# Fitting a minibinder to a helical phasin domain

How can one small protein cover aromatic rings, small alanines and charged side chains on the same helical surface? Nonpolar groups gain from being buried, while charges need either water or a partner. This is the problem posed by the target, a phasin domain-containing protein from unclassified Deltaproteobacteria.

Target sequence, possibly one domain of the protein: MKPIESWLTSFKGWVKKAGEFTAEESKVLSIRAKEAAHLTSLNAKKHKVTREYQETCAQIGQQVIGLSKGGNPNVVHEPKVRELISRASSLEKDMKKLEEEAEGYKQECNQEISQVHKKAA

Starting binder, 63 residues long: QRRRGDDDDDRRRRAIARALSYFLSGIQEVREILAEDGDDDDDADDFLSQATQNNFNVIKSVL

This is the structural model for those sequences.
Amino acid sequence: MKPIESWLTSFKGWVKKAGEFTAEESKVLSIRAKEAAHLTSLNAKKHKVTREYQETCAQIGQQVIGLSKGGNPNVVHEPKVRELISRASSLEKDMKKLEEEAEGYKQECNQEISQVHKKAA
Amino acid sequence: QRRRGDDDDDRRRRAIARALSYFLSGIQEVREILAEDGDDDDDADDFLSQATQNNFNVIKSVL
């Protein structure tokens, strides 16, 4: 069963309780739902980059093994190995940037919710 | 201020509909991102299941 179908069934139950939310709770829900959607997108991008990083590391391992069998002591200086290491480093930076974006967005949403609470006080 | 034809229940229903729209948009974006790798595999389904559970937790945290 697709997760979307299970989620929609449960969500329809929450819609029936619409009259139980205050105006403040409704605003918070909107902010948190937007947050969840954006974080879900960032996490999917991070997942994709993580798979690419793992694949690149596997290719480095294959090159090292091949060079070692050939008796080449200068593995790190081999142009293909250097290219793959550079790509892995770039992917690692991308993963860290996505993590920082997710944390920064969480903080922005928390600040926005704090403003909602202040206005409602 | 209450608009005629928009009472508190209507405002709350609009907010819930907006939340649903956000959740569905995020799930659709995940499908686009992960499908580009040609992965109709179990990994994409597991990721979407985790996202769906997180959406439930969001609703619970507001209540």
């Amino acid at each position: 069963m697709k997760p979307i179908e299970s989620w929609l069934t449960s969500f329809k139950g929450w819609v029936k309780k619409a009259g139980e939310f205050t105006a403040e709770e409704s605003k918070v829900l909107s902010i948190r739902a937007k947050e969840a959607a954006h974080l879900t997108s960032l996490n999917a991008k991070k997942h994709k980059v993580t798979r690419e990083y793992q694949e690149t590391c596997a290719q480095i391992g294959q090159q090292v093994i091949g060079l070692s069998k050939g008796g080449n002591p200068n593995v790190v200086h081999e142009p293909k190995v250097r290219e793959l290491i550079s790509r892995a480093s770039s992917l690692e930076k991308d993963m860290k940037k996505l993590e920082e974006e997710a944390e920064g967005y969480k903080q922005e949403c928390n600040q926005e919710i704090s403003q909602v609470h202040k206005k409602a006080a | 201020q209450r608009r005629r034809g928009d009472d508190d229940d209507d405002r709350r229903r609009r907010a819930i509909a907006r939340a649903l729209s956000y959740f569905l948009s995020g799930i659709q974006e995940v499908r686009e991102i992960l499908a580009e790798d040609g992965d109709d595999d179990d990994d994409a389904d597991d990721f979407l299941s985790q996202a769906t559970q997180n959406n439930f937790n969001v609703i619970k945290s507001v209540l």

All structures and binding effects described here are computed predictions, not measurements. The binder meets the target with two helices joined by a loop. Each round mutates the running best and is compared with it, and only improvements are carried forward. Target residues are introduced with the word "target"; all others are the binder's.

## The aromatic patch and the polar edges

Round 1. What happens on mutating Arg11 to Glu and Phe23 to Met?

Result: Predicted binding is reduced. Position 11 loses its contact with target Ala23. Met23 still meets target Trp7, Ala33 and Ala36, but not target Phe11. A flexible chain may fill this space less well than a ring, although either mutation could be responsible.

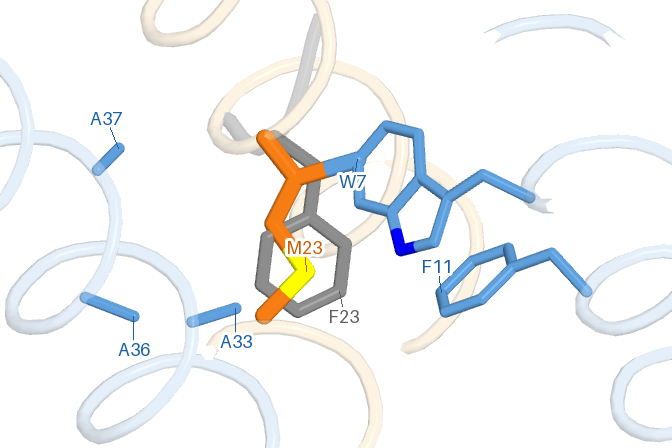
Phe23 to Met, with the old side chain gray, the new one orange, and target Trp7, Phe11, Ala33 and Ala36 blue. Only one of the repeated predictions is pictured each time, with dashes for its possible hydrogen bonds; the discussion ignores those that don't recur across predictions.

Round 2. What do Arg18 to Glu and Leu63 to Ala do?

Result: The modelled interface improves, and both mutations enter the running best. Glu18 hydrogen-bonds to target Ser30, which arginine only grazes. Ala63 gives up leucine's contacts with target Trp14 and Phe21, while Ile16, Ala19 and Leu20 now meet that tryptophan. Trimming the chain's end may let the ring settle against the first helix, but neither mutation is tested alone.

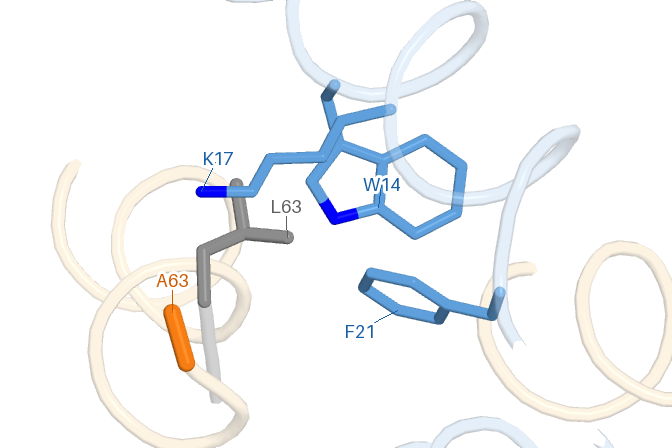
Leu63 to Ala, near target Trp14, Lys17 and Phe21.

Round 3. How does Glu36 to Lys fare?

Result: Predicted binding is about unchanged, so Glu36 stays. The salt bridge to target Lys48 disappears, and lysine finds no steady partner. Perhaps competition from water leaves this ion pair worth little.

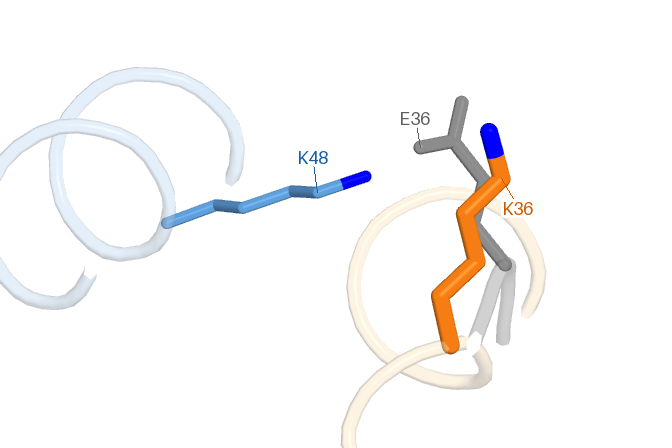
Glu36 to Lys, beside target Lys48.

Round 4. What follows from Ile59 to Phe with Ala63 to Ser?

Result: The pair is predicted to weaken binding. Phe59 keeps target Trp14 and Phe21 and adds target Phe11, Ala18 and Leu29, while Ser63 makes only glancing contact. Ile16, Ala19 and Leu20 all lose target Trp14, suggesting that the larger ring gains its contacts at the first helix's expense.

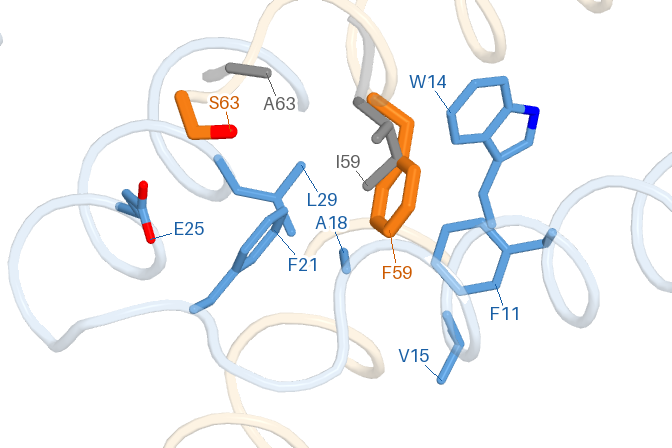
Ile59 to Phe and Ala63 to Ser, among target Phe11, Trp14, Phe21, Glu25 and Leu29.

Round 5. What is the effect of Glu18 to Ile and Asp39 to Glu?

Result: The modelled interface deteriorates. Isoleucine's side chain cannot hydrogen-bond to target Ser30, and Glu39, despite keeping the charge, loses aspartate's salt bridge to target Arg51. Either polar loss could matter.

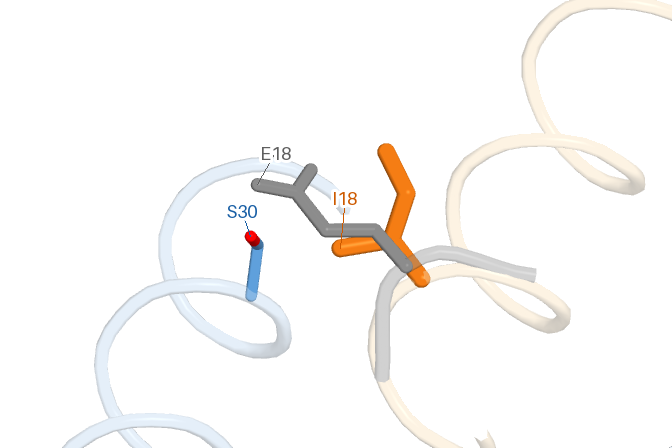
Glu18 to Ile, beside target Ser30.

## The helix faces and their flanks

Round 6. What happens with Val30 to Ala and Phe56 to Leu?

Result: Predicted binding is improved, and both are carried forward. Ala30 largely withdraws from target Thr40 and Ala44. Leu56 keeps target Trp14 but sheds target Trp7 and Phe11. Meanwhile Phe23 gains target Ala36 and Leu34 gains target His47. Smaller side chains may let the helices seat better, though the credit cannot be divided.

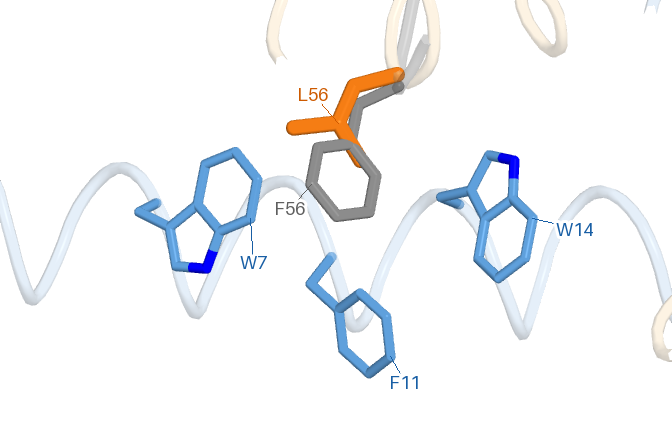
Phe56 to Leu, near target Trp7, Phe11 and Trp14.

Round 7. How do Phe23 to Leu and Asp43 to Leu fare?

Result: Predicted binding is greatly reduced. Leu23 touches target Trp7 and Ala33 but loses the ring's contacts with target Trp14 and Ala36. Leu43 scarcely reaches target His47, aspartate's partner. With round 1, this hints that position 23 prefers a ring, although both tests include another mutation.

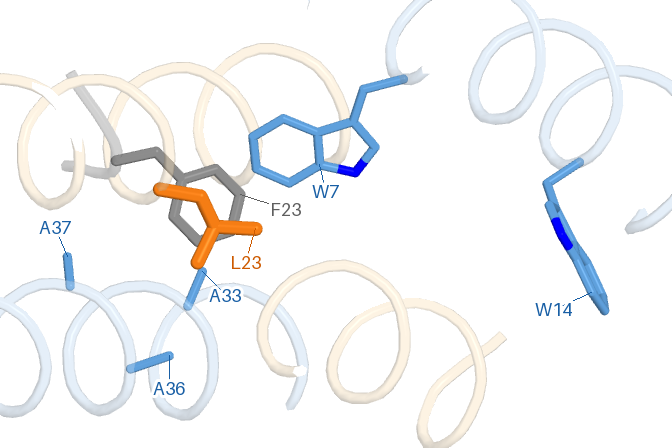
Phe23 to Leu, among target Trp7, Trp14, Ala33 and Ala36.

Round 8. What do Arg11 to Gln and Ala19 to Leu do?

Result: They are predicted to weaken binding. Gln11 loses arginine's hydrogen bonds to target Ser26 and the backbone of target Thr22. Leu19 adds target Phe11 and Ala33, but Ala15, Ile16 and Phe23 each lose contact elsewhere. Crowding and missing hydrogen bonds are both plausible causes.

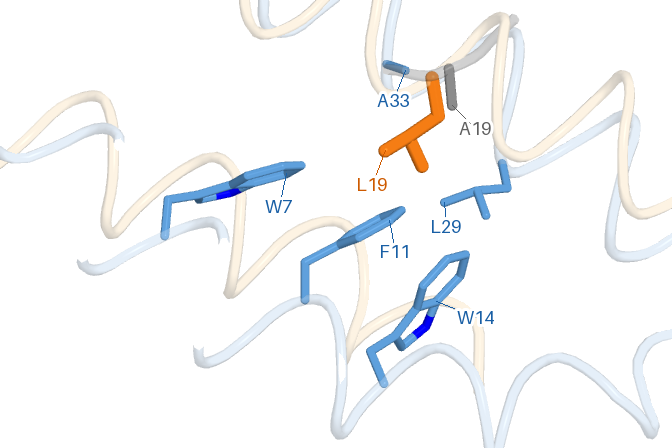
Ala19 to Leu, among target Phe11, Trp14, Leu29 and Ala33.

Round 9. What follows from Ile16 to Ala with Asp37 to Thr?

Result: Predicted binding is essentially unchanged, and neither is kept. Ala16 retains target Trp14 but loses target Ala18. Thr37 rests against target Lys48, and Asp39 gains polar links to target His47 and Arg51. Gains and losses may cancel.

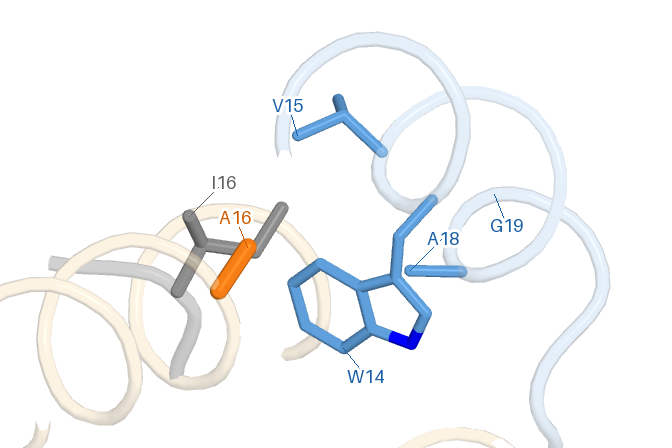
Ile16 to Ala, near target Trp14, Val15, Ala18 and Gly19.

Round 10. What is the effect of Ala17 to Arg?

Result: The modelled interface is about as good as before, and Ala17 stays. Neither side chain has a lasting target contact, which probably explains the tolerance.

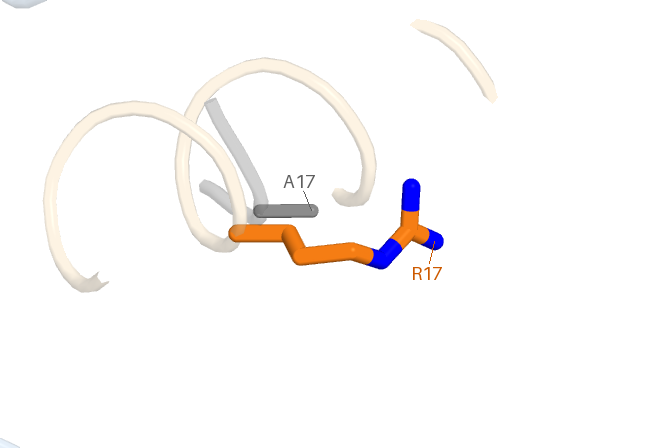
Ala17 to Arg, with no target residue near enough to draw.

Round 11. How does Lys60 to Ala fare?

Result: This mutation is predicted to strengthen binding and joins the running best. Neither residue steadily touches the target, so direct contacts do not explain the gain. Neighboring Ile59 adds target Ala18, and removing a positive charge near target Lys17 might ease repulsion.

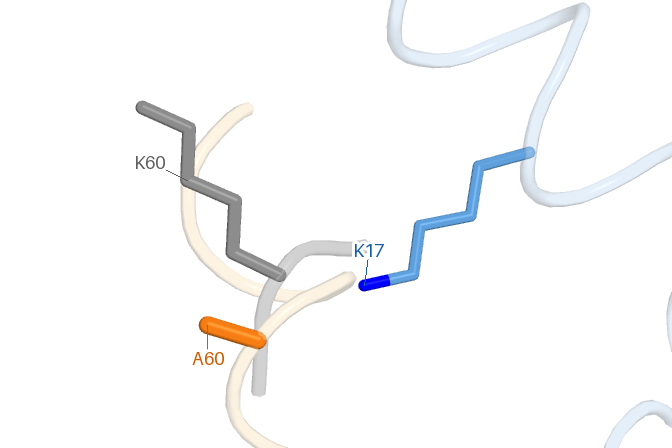
Lys60 to Ala, near target Lys17.

## The target's long helix and the turn before it

Round 12. What happens with Tyr22 to Lys and Phe47 to Asp?

Result: The modelled interface deteriorates sharply, and the binder can no longer be placed reliably. In the running best, Tyr22 covers target Ala33 and Lys34, and Phe47 covers target Asn43 and Ala44. Charges probably make poor substitutes for rings lying over alanines, but the separate effects are unknown.

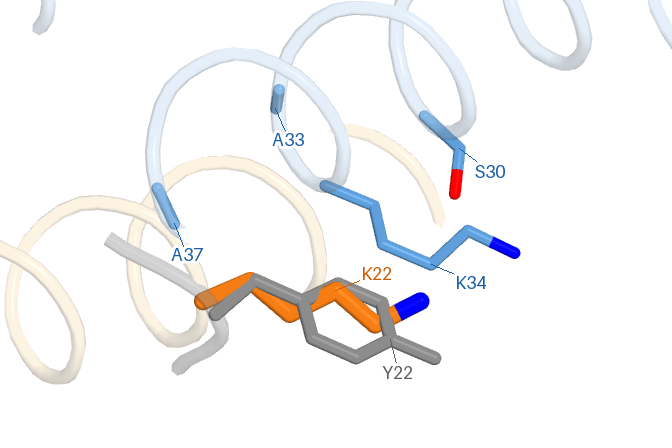
Tyr22 to Lys, with target Ser30, Ala33, Lys34 and Ala37.

Round 13. What does Ser61 to Gln do?

Result: It leaves predicted binding roughly unchanged and is not kept. Both side chains merely brush target Arg32, so the extra length appears to add little.

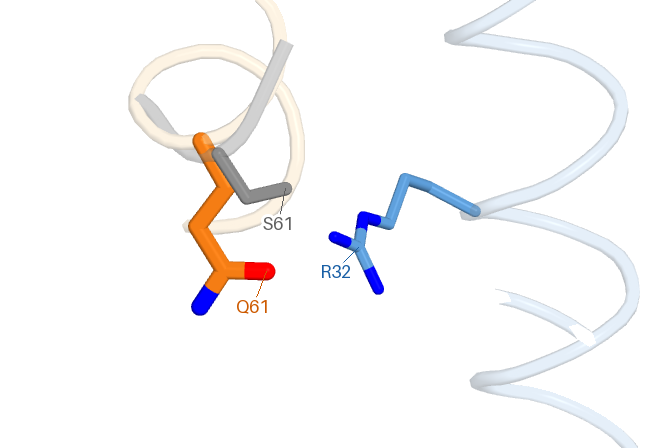
Ser61 to Gln, beside target Arg32.

Round 14. What follows from Arg12 to Met with Ala63 to Leu?

Result: Predicted binding is reduced. Arg12 hydrogen-bonds to the backbone of target Gly19 and lies along target Glu20 and Phe21, whereas Met12 meets only target Ala18. Leu63 reaches target Lys17 and Phe21, but Ala19 and Phe23 lose target Trp14. The missing hydrogen bond, the restored bulk or both may be costly.

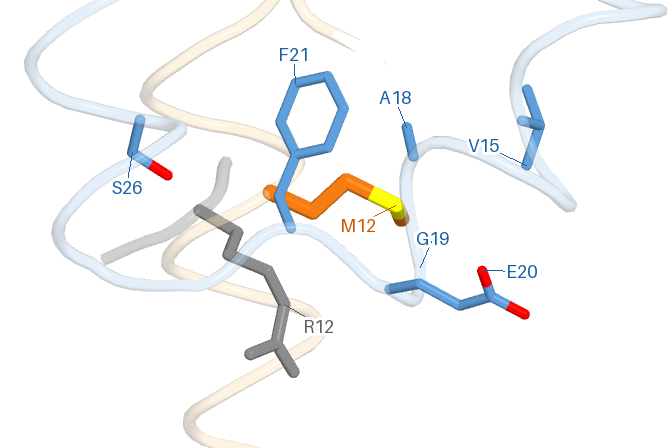
Arg12 to Met, near target Ala18, Gly19, Glu20 and Phe21.

Round 15. What is the effect of Arg12 to Asn?

Result: Predicted binding stays about level, and Arg12 remains. Asparagine hydrogen-bonds to the backbone of target Gly19 and Phe21, and to target Ser26. This suggests that a neutral hydrogen-bonding group can stand in for the charged one.

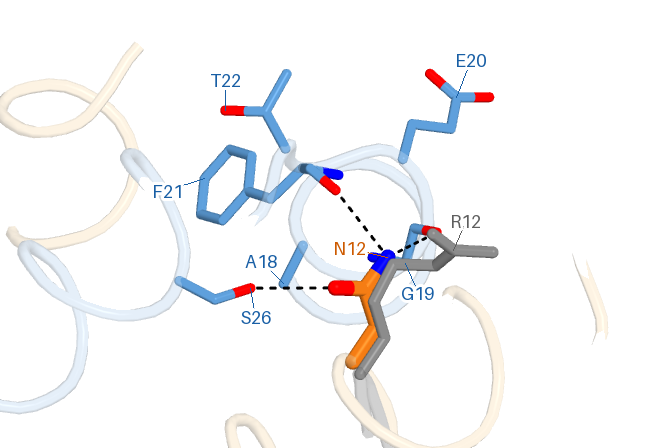
Arg12 to Asn, near target Gly19, Phe21 and Ser26.

Round 16. How do Arg12 to His and Ile33 to Phe fare?

Result: Together they are predicted to weaken binding. His12 bonds to the same target backbone positions as asparagine. Phe33 keeps target Lys45 but loses isoleucine's contacts with target Ala44 and Lys48. A poorly fitting ring seems the likelier cause, though it is not isolated.

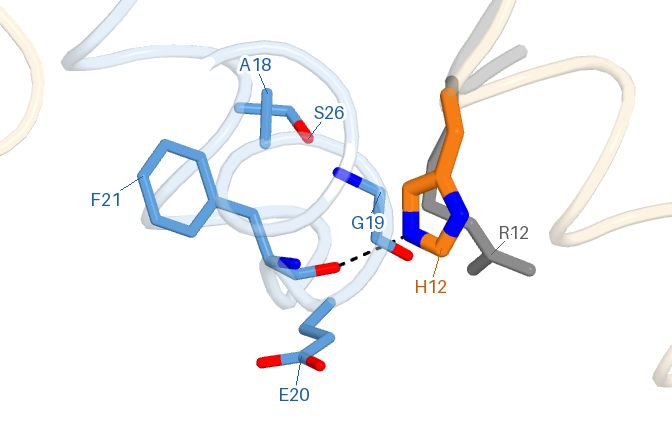
Arg12 to His, near target Gly19, Glu20 and Phe21.

## Around the target's tryptophans

Round 17. What do Thr52 to Phe and Asn55 to Val do?

Result: Predicted binding is greatly reduced. Phe52 meets target Trp7, as threonine does, and position 55 trades faint contacts with target Trp14, Ala36 and Thr40 for a faint one with target Trp7. Asp43 loses its hydrogen bond to target His47, while Ala19 and Leu56 lose tryptophan contacts. These shifts do not clearly explain so large a drop.

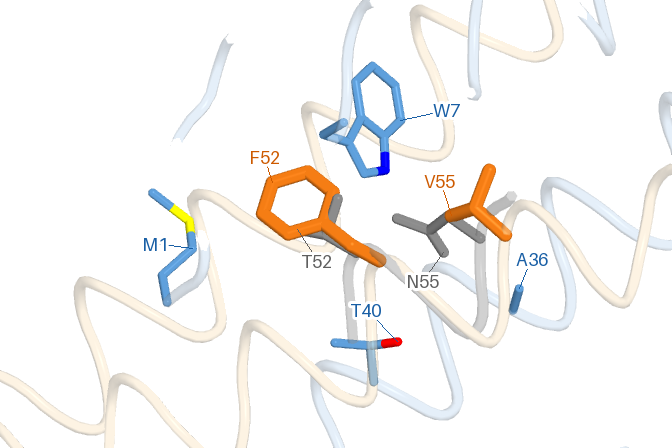
Thr52 to Phe and Asn55 to Val, with target Met1, Trp7, Ala36 and Thr40.

Round 18. What happens on mutating Ala19 to Asn?

Result: The modelled interface deteriorates. Position 19 keeps target Leu29 but exchanges target Trp14 for target Ser30, and Arg12 and Glu18 lose their hydrogen bonds. A larger, polar group in this nonpolar spot seems to disturb its neighbors.

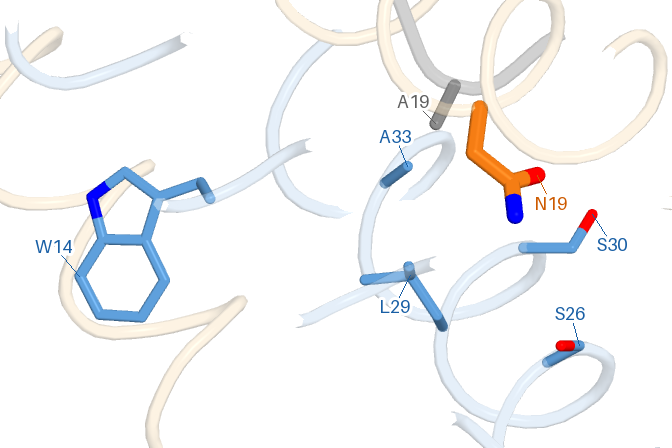
Ala19 to Asn, among target Trp14, Leu29 and Ser30.

Round 19. What follows from Leu20 to Val with Ser49 to Val?

Result: Predicted binding is nearly unchanged, and neither is kept. Val20 preserves leucine's contacts with target Phe11 and Trp14. Val49 meets target Trp7 more fully than serine does, without evident net benefit.

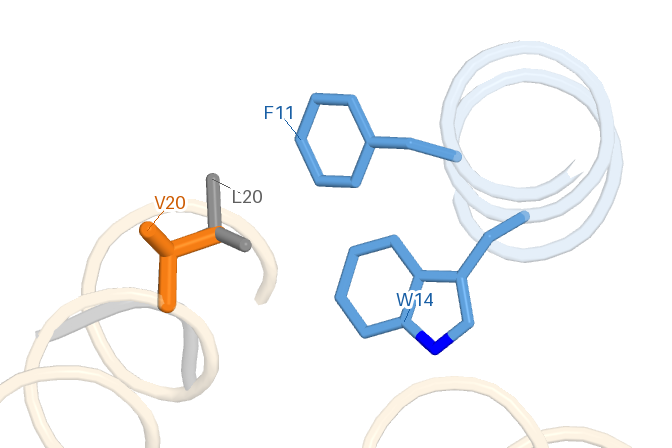
Leu20 to Val, beside target Phe11 and Trp14.

## The whole interface

The overall best design carries Arg18 to Glu, Val30 to Ala, Phe56 to Leu, Lys60 to Ala and Leu63 to Ala. Its predicted binding is greatly improved over the start, and its interface is modelled with confidence.

Its sequence: QRRRGDDDDDRRRRAIAEALSYFLSGIQEAREILAEDGDDDDDADDFLSQATQNNLNVIASVA

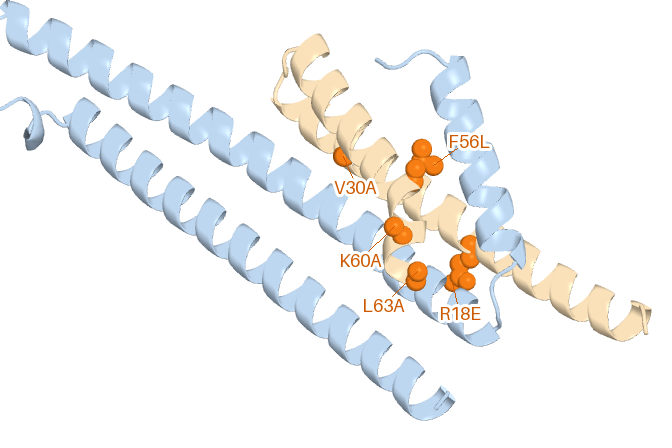
The final complex, with the target pale blue, the binder pale orange and the mutated side chains as orange spheres.

The predictions favor moderate nonpolar side chains around target Trp14, supplied by Ile16, Leu20, Leu56 and Ile59, together with a small alanine at position 19. Along the target's long helix, they favor rings at binder positions 22, 23 and 47 and a branched aliphatic residue at 33. Alanine suits position 60, and apparently 30 and 63. Most of these preferences are inferred from paired mutations, while those at 19 and 60 have been tested alone.

At the edges, the favored design offers hydrogen bonds: Arg12 to the backbone of target Gly19, where asparagine does about as well, Glu18 to target Ser30, and Asp43 to target His47. The salt bridge from Glu36 appears dispensable.

The predictions argue against replacing the interface rings with charges, swapping those polar partners for hydrocarbon, or adding bulk at binder positions 19, 33, 52, 59 and 63. On this surface, a side chain that touches more of the target can still cost its neighbors their fit.